Mutating a nanobody against a DUF2141 domain-containing protein

The target, a DUF2141 domain-containing protein from Flavobacteriaceae: MKNQVFILMLILGCGFVKAQETEGATIKMEITNIENAEGQMLIGLYDSEGNWLNKTFKGIFGKIKNGRCTAEFNNVSDGTYAISVFHDENNNGELDTNFMGIPKEDTGASNNAPANFGPPEWEDAKFEVKGKTIKQTIKL

The starting nanobody, numbered sequentially like the target: QVQLQESGGGLVQAGGSLRLSCAASGNTSGISLMGWYRQAPGKEREFVAAIWFNGNPNYADSVKGRFTISRDNAKNTVYLQMNSLKPEDTAVYYCASDFGKYWGQGTQVTVSS

Modelled complex:
């Protein structure tokens, strides 16, 4: 009886419990195999299939050092997400493509989702966030 | 179909200030990244500043500490506050969205000595 009353009083009487339930996770990213340090890395976090490669939930500009870029999304609520990364090598703000529509600049996605026949698919790129630190290594 | 409209360009003396605005209209759902690029005569277009929907900005080294980018998501408008202007800042300034999917027509900024 004591434990049930204690739990009920803490849940009902303390807004602190609500704050703990909303504490987000951290998504740590390591982007590797970046050909050169020119330009910047554009890193987008997507929170649904409907928004995939259309509207980001959060975005980061990443600095490139020694062929690598590290970044974090902090305070991410539980849910399903995907990441896209894009090396804007010449800082022109455009994703350059060859005559076949294949990007000239290196791109990548969470889970190293492939882009062999067009953009990476949500189903391949998606991952779950469940209150724990998540690591994503994306090789360009 | 998104249209980007720049405003606020003009002629200013060195050391002066200007504020550029870029308003997005049309189907503006899904605009994640907005920014400013500039092109001086005889030079390639170069990055100036950009800002994500969640407010994370970035700046070219040549403008850090002098320029500030901001956005009003309710108005789909991005601003570039340009302080301590130099003659080297003279260029046509272009607003762009989402990796160059949409571009404005540009606004001239001329900084005289």
């Amino acid at each position: 009886m004591k434990n049930q009353v204690f739990i009920l009083m803490l849940i009902l009487g303390c807004g602190f419990v609500k704050a703990q339930e909303t504490e987000g996770a951290t998504i740590k990213m390591e982007i590797t195999n970046i050909e050169n340090a020119e330009g910047q890395m554009l890193i987008g976090l997507y929170d649904s299939e409907g928004n995939w490669l259309n509207k980001t939930f959060k975005g980061i500009f990443g600095k490139i050092k020694n062929g690598r870029c590290t970044a974090e999304f902090n305070n991410v609520s539980d849910g399903t997400y995907a990441i896209s990364v894009f090396h804007d090598e010449n800082n022109n703000g455009e994703l350059d493509t060859n005559f076949m529509g294949i990007p000239k600049e290196d791109t990548g996605a969470s889970n190293n989702a492939p882009a062999n026949f067009g953009p990476p698919e949500w189903e391949d790129a998606k991952f779950e966030v469940k209150g724990k630190t998540i690591k994503q290594t994306i090789k360009l | 179909q998104v249209q980007l409209q720049e405003s606020g360009g003009g002629l200013v003396q060195a050391g002066g200030s200007l504020r550029l605005s870029c308003a997005a209209s049309g189907n503006t759902s899904g605009i994640s990244l907005m920014g400013w690029y500039r092109q001086a005569p005889g030079k390639e277009r170069e990055f100036v500043a950009a800002i994500w929907f969640n407010g994370n900005p970035n700046y070219a080294d040549s403008v850090k500490g002098r320029f500030t980018i901001s956005r009003d998501n309710a108005k789909n408008t991005v601003y570039l506050q340009m302080n301590s202007l130099k003659p080297e800042d003279t260029a046509v300034y272009y607003c762009a969205s989402d990796f160059g999917k949409y571009w404005g027509q540009g606004t001239q900024v001329t900084v005289s000595s």

Every structure and effect reported here comes from a computer prediction rather than a measurement.

Round 1. The binder's Asn58, in CDR2, hydrogen bonds to the target's Gln40 and rests against its Phe61. What happens on mutating Asn58 to Asp?

Result: The predicted effect is negative, and the variant has no reliable binding pose. Asp is similar in shape but charged and unable to donate a side-chain hydrogen bond, which may suit this spot poorly. The starting design stays.

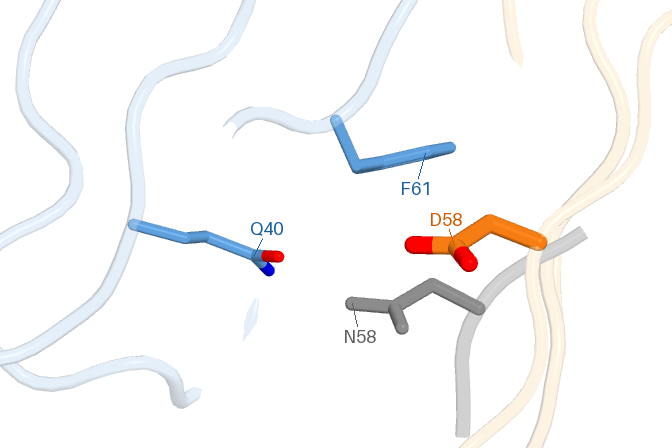
Asn58 to Asp near the target's Gln40 and Phe61, with the old side chain gray, the new one orange and target residues blue. Only one of the repeated predictions is pictured each time, with dashes for its possible hydrogen bonds; some don't hold up in repeat predictions, and the text doesn't count them.

Round 2. Ser29, in the binder's CDR1, makes no steady contact with the target. What does Ser29 to Arg do?

Result: Predicted binding is about the same, and the mutation is not kept. The binder's Ser32 gains a hydrogen bond to the backbone of target Asn54, but Arg29 itself finds no lasting partner.

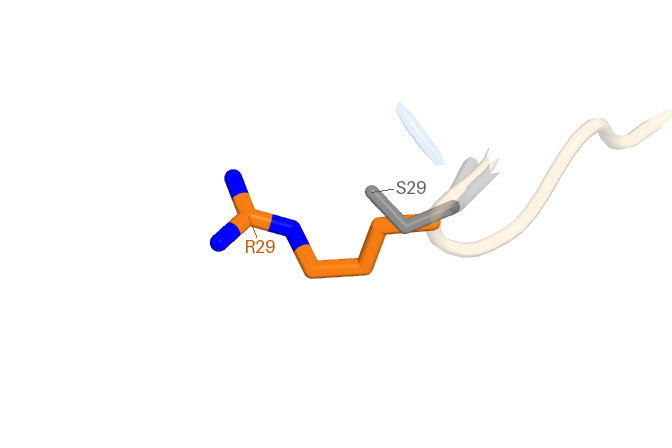
Ser29 to Arg, with no target residue near enough to be drawn.

Round 3. The binder's Pro57, in CDR2, only grazes the target's Phe61. How does Pro57 to Gly fare?

Result: The variant is predicted to bind more tightly and becomes the best design so far. Gly57 still only grazes Phe61, but the binder's Trp52 gains a hydrogen bond to the backbone of target Ile60. A more flexible loop may let Trp52 settle against the target's strand.

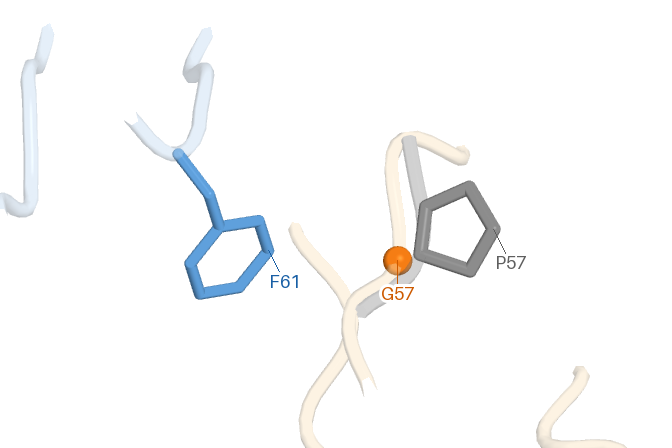
Pro57 to Gly beside the target's Phe61.

Round 4. In the binder's CDR1, Ser32 touches target Thr56 and hydrogen bonds to its side chain and backbone. In CDR2, Trp52 lies against target Leu42, Ile43, Thr56, Gly59, Ile60 and Phe61, besides bonding to the Ile60 backbone. What follows from Ser32 to Gln together with Trp52 to Leu?

Result: The pair comes out far behind in the prediction, with no dependable pose, and is dropped. Leu has neither the broad ring nor the NH of Trp, and Gln may be too long for the bonds Ser makes. This round cannot divide the blame.

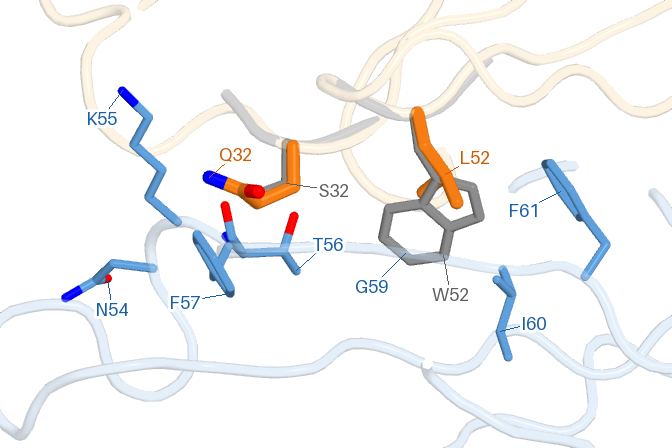
Ser32 to Gln and Trp52 to Leu laid onto the earlier pose, near target residues including Thr56, Gly59, Ile60 and Phe61.

Round 5. The binder's Ser29 now brushes target Lys55, while its Ala50, in CDR2, sits against target Phe61. What is the effect of Ser29 to Arg plus Ala50 to Pro?

Result: The variant is predicted to bind much more weakly and cannot be placed with confidence, so neither mutation is kept. Arg29 was neutral in the starting design, which points suspicion at Pro50. Proline lacks a backbone NH and could distort the strand leading to Trp52.

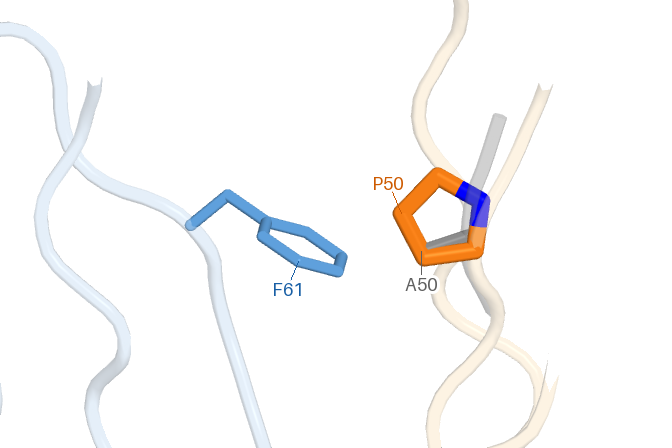
Ala50 to Pro next to the target's Phe61.

Round 6. The binder's Asn58 still bonds to target Gln40 and touches target Phe61. How does Asn58 to Ser compare?

Result: The prediction is essentially unchanged, as is the best design so far. Ser58 makes both of the same contacts. Taken with the Asp result, this suggests that the position suits an uncharged polar side chain that can donate a hydrogen bond.

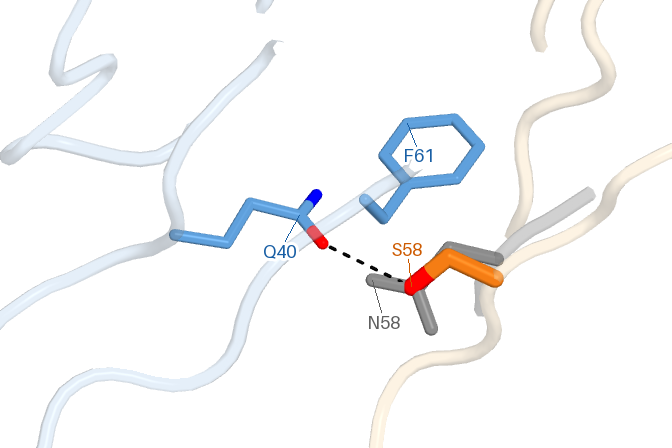
Asn58 to Ser with the target's Gln40 and Phe61.

Round 7. The binder's Trp52 covers a largely nonpolar target patch around Leu42, Ile43 and Phe61 and bonds to the backbone of target Ile60. What happens with Trp52 to Tyr?

Result: The predicted effect is strongly negative, no trustworthy pose emerges, and Trp stays. This single mutation shows that another aromatic ring is not enough. The patch probably needs the wider indole and the position of its NH, both of which Leu also lacks.

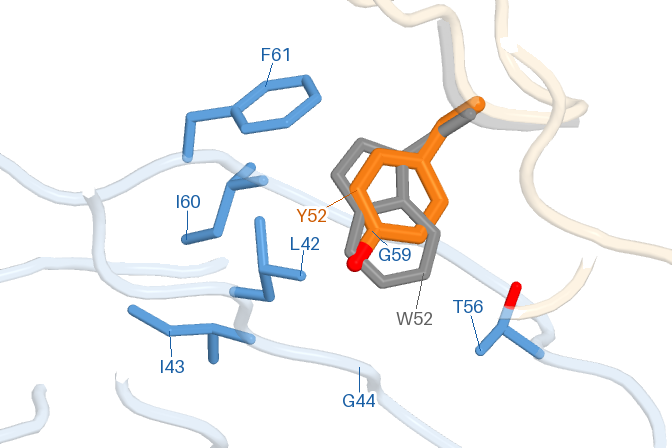
Trp52 to Tyr laid onto the earlier pose, among target residues including Leu42, Ile43, Ile60 and Phe61.

Round 8. Gly100, in the binder's CDR3, shares a backbone hydrogen bond with target Gly93. What does Gly100 to Ser bring?

Result: The variant is predicted to bind worse and is set aside. Ser100 has no steady target contact, and the neighboring binder residue Phe99 loses its backbone bond to target Leu95. The loop seems to shift, giving up these bonds with nothing in return.

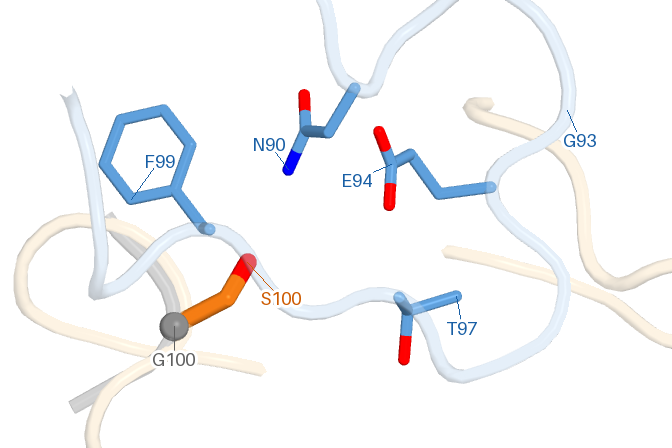
Gly100 to Ser near the target's Asn90, Gly93 and Glu94.

Round 9. The binder's Ser32 hydrogen bonds to both the side chain and the backbone of target Thr56. What comes of Ser32 to Ala?

Result: Ala comes out far behind in the prediction, leaving no credible pose, so Ser is retained. The mutation removes only a hydroxyl group, which suggests that its bonding to Thr56 is an important anchor.

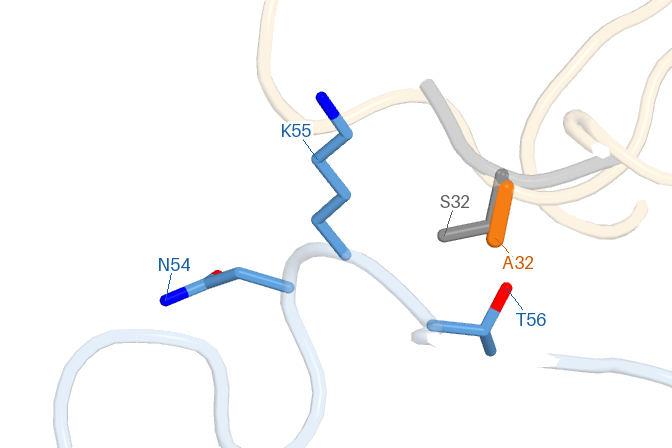
Ser32 to Ala laid onto the earlier pose, beside the target's Asn54, Lys55 and Thr56.

Round 10. The binder's Asn58 contacts target Gln40 and Phe61. Its Phe99, in CDR3, rests on target Leu42 and Phe86 and shares a backbone bond with target Leu95. How does Asn58 to Ser with Phe99 to Leu perform?

Result: The pair is predicted to bind better, and both mutations enter the best design so far. Ser58 preserves the contacts of Asn. Leu99 still meets Leu42 and Phe86 and adds target Gly93 and Glu94, though the bond to Leu95 is absent here. Since Ser58 alone was neutral, Leu99 is the likelier source of the gain, perhaps because a smaller hydrophobic side chain fits closer to the target's loop.

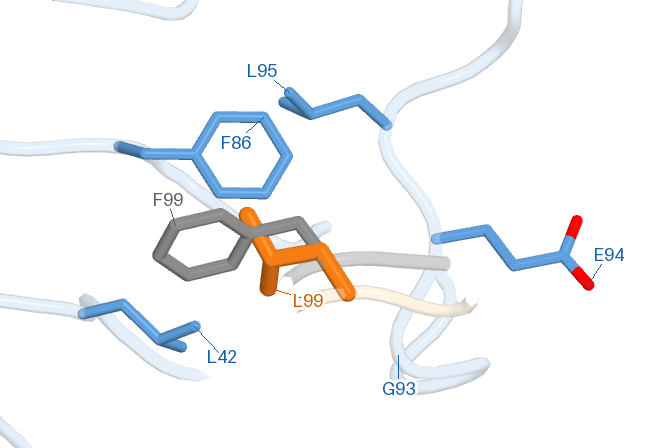
Phe99 to Leu among the target's Leu42, Phe86, Gly93, Glu94 and Leu95.

Round 11. In the binder's CDR2, Phe53 lightly touches target Lys55, and Asn56 hydrogen bonds to the backbone of target Gly59. What do Phe53 to Thr and Asn56 to Leu do together?

Result: The predicted effect is large and negative, the pose is uncertain, and the pair is discarded. A Leu side chain cannot hydrogen bond as Asn does, which is a plausible cause, but neither mutation is tested alone.

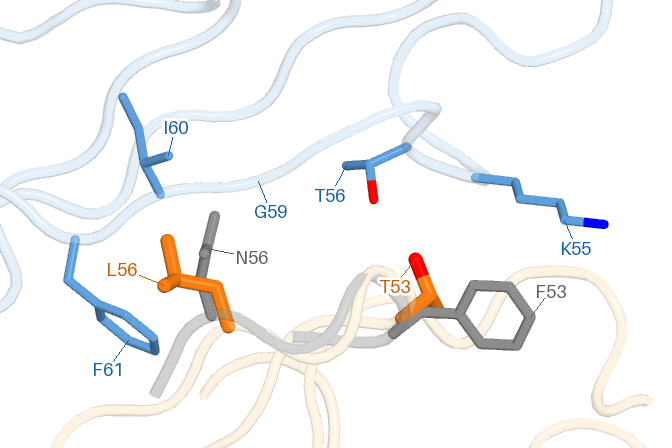
Phe53 to Thr and Asn56 to Leu near target residues including Lys55, Thr56 and Gly59.

Round 12. The binder's Ala50 and Trp52 both touch target Phe61, with Trp52 also spanning the surrounding patch. What about Ala50 to Ser combined with Trp52 to Leu?

Result: This variant is predicted to bind far more weakly, has no well-defined pose, and is not kept. Every replacement of Trp52 has gone this way, so losing the indole may be explanation enough. The part played by Ser50 is unknown.

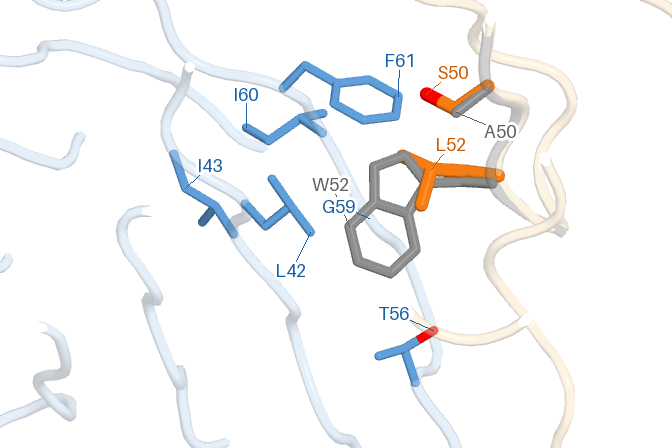
Ala50 to Ser and Trp52 to Leu laid onto the earlier pose, near target residues including Leu42, Ile43, Ile60 and Phe61.

Round 13. The binder's Phe53 makes only glancing contact with target Lys55. How does Phe53 to Asn turn out?

Result: It comes out ahead in the prediction and becomes the best design so far. Asn53 hydrogen bonds to the side chain and backbone of target Thr56, the residue already held by binder Ser32. An amide that both donates and accepts bonds appears more useful here than a ring with little to touch. Thr is polar too, but its pairing with Leu56 in round 11 prevents a fair comparison.

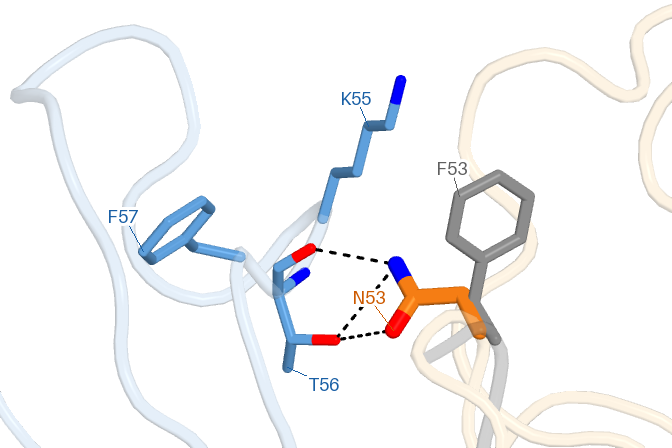
Phe53 to Asn with the target's Lys55, Thr56 and Phe57.

Round 14. The binder's Ser32 continues to touch and hydrogen bond with target Thr56. What is the effect of Ser32 to Asp?

Result: The variant is predicted to bind more weakly, so Ser stays. Asp32 keeps the bonds to Thr56 and also touches target Lys55, but binder Trp52 loses contact with target Ile43. The larger, charged side chain may nudge the binder out of its best fit. With the Ala result, this suggests that the position needs both hydrogen bonding and small size.

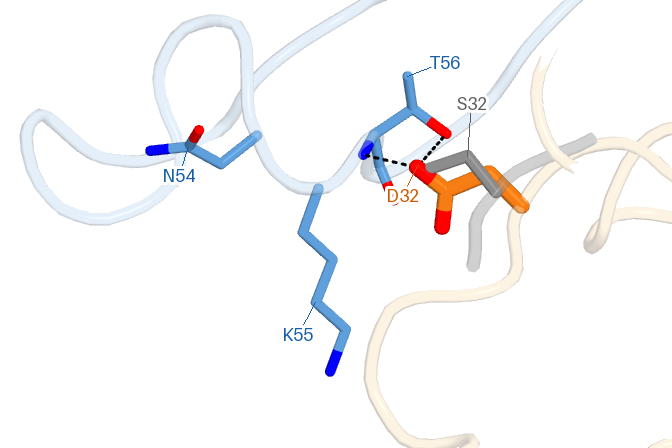
Ser32 to Asp beside the target's Asn54, Lys55 and Thr56.

Round 15. The binder's Gly57 just skims target Phe61. What happens with Gly57 to Pro, which restores the starting residue?

Result: The two designs come out about level in the prediction, and Gly is retained. Pro57 also just skims Phe61. The advantage of Gly in round 3 may therefore depend on the rest of the sequence, and the contacts do not explain the difference.

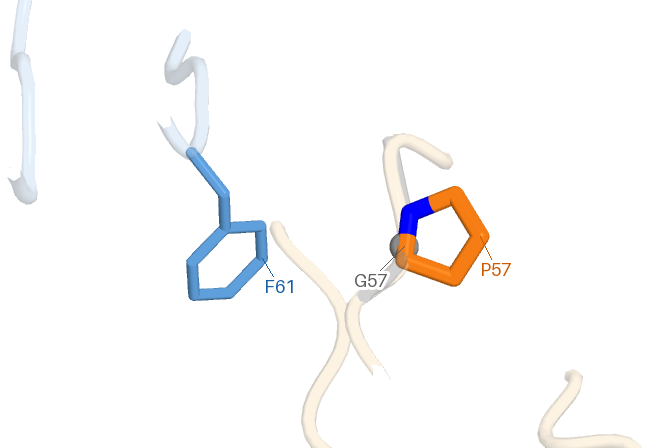
Gly57 to Pro next to the target's Phe61.

Round 16. The backbone of the binder's Ser29 now hydrogen bonds to target Lys55. What does Ser29 to Arg do in this setting?

Result: The predicted effect is neutral, and the mutation is not adopted. Arg29 makes the same backbone bond, which probably depends little on the side chain.

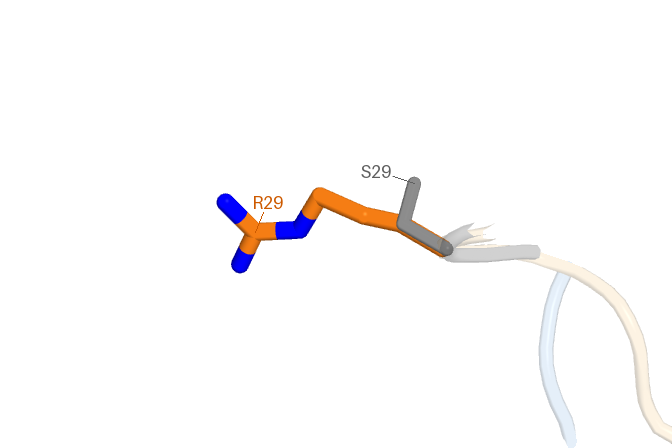
Ser29 to Arg, with no target residue within drawing range.

Round 17. The binder's Gly100, now next to Leu99, has its backbone bond with target Gly93. How does Gly100 to Lys fare?

Result: Predicted binding hardly changes, and Gly stays. Lys100 loses the bond but lies against target Asn92, Gly93 and Glu94. A long side chain may make up for the loss in a way that Ser could not, although Ser was tested beside Phe99.

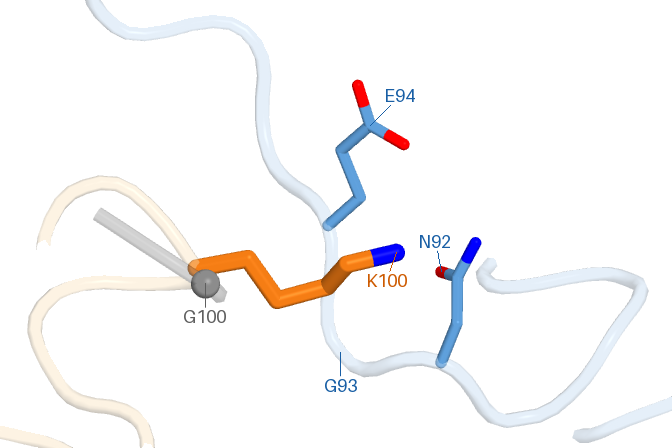
Gly100 to Lys along the target's Asn92, Gly93 and Glu94.

Round 18. Gly30, in the binder's CDR1, is in faint contact with target Asn54 and Lys55. What follows from Gly30 to His?

Result: The variant is predicted to bind about as well and is not carried forward. His30 brushes the same residues and target Asn51, apparently too lightly to matter.

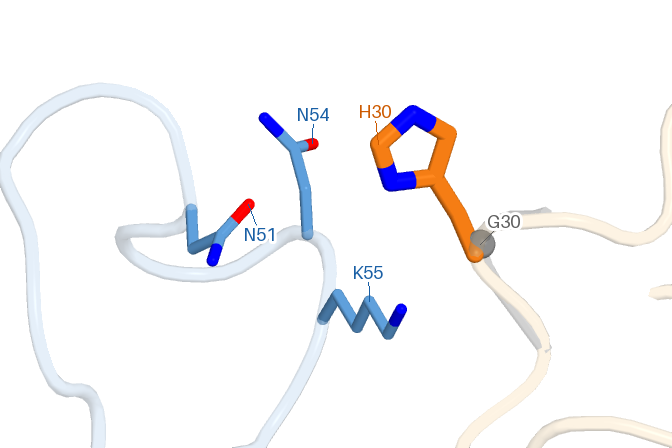
Gly30 to His near the target's Asn51, Asn54 and Lys55.

The best design overall is the one from round 13, carrying Phe53 to Asn, Pro57 to Gly, Asn58 to Ser and Phe99 to Leu. It is predicted to bind much better than the starting nanobody, with moderate confidence in the modelled interface.

Its sequence: QVQLQESGGGLVQAGGSLRLSCAASGNTSGISLMGWYRQAPGKEREFVAAIWNNGNGSYADSVKGRFTISRDNAKNTVYLQMNSLKPEDTAVYYCASDLGKYWGQGTQVTVSS

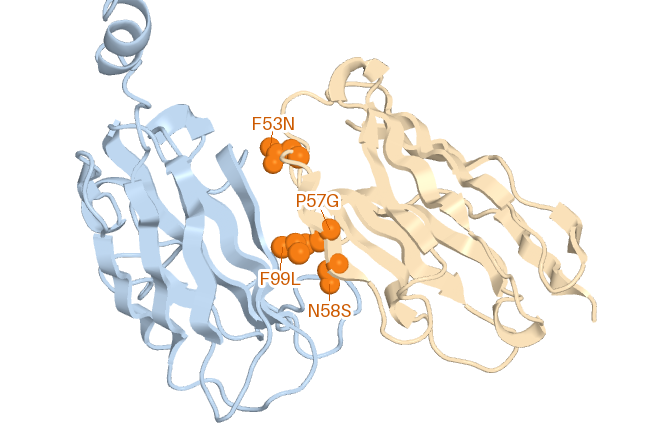
The final complex, with the target pale blue, the binder pale orange and the side chains that differ from the start as orange spheres.

Against this target, the predictions favor a binder with Trp at position 52, covering the patch around target Leu42, Ile43 and Phe61 and bonding to the Ile60 backbone. They favor compact, uncharged hydrogen-bonding side chains around it: Ser32 and Asn53 for target Thr56, and Ser or Asn at 58 for target Gln40. Binder Asn56, which bonds to the target's Gly59 backbone, and Ala50, against target Phe61, are best left in place, though they were changed only in pairs.

In CDR3, the predictions lean toward Leu at 99, which in the final model touches target Phe86 and Leu95 and regains the backbone bond to Leu95. Position 100 does about equally well with Gly or Lys. The binder's framework also grips the target's loop from Asn91 to Glu94 through Tyr37, Phe47, Trp103 and a salt bridge from Arg45 to Glu94, none of them tested by mutation. Binder positions 29 and 30 tolerate the changes tried without gaining from them. The predictions argue against replacing Trp52, against Ala or Asp at 32, Asp at 58 and Ser at 100, and probably against Pro at 50.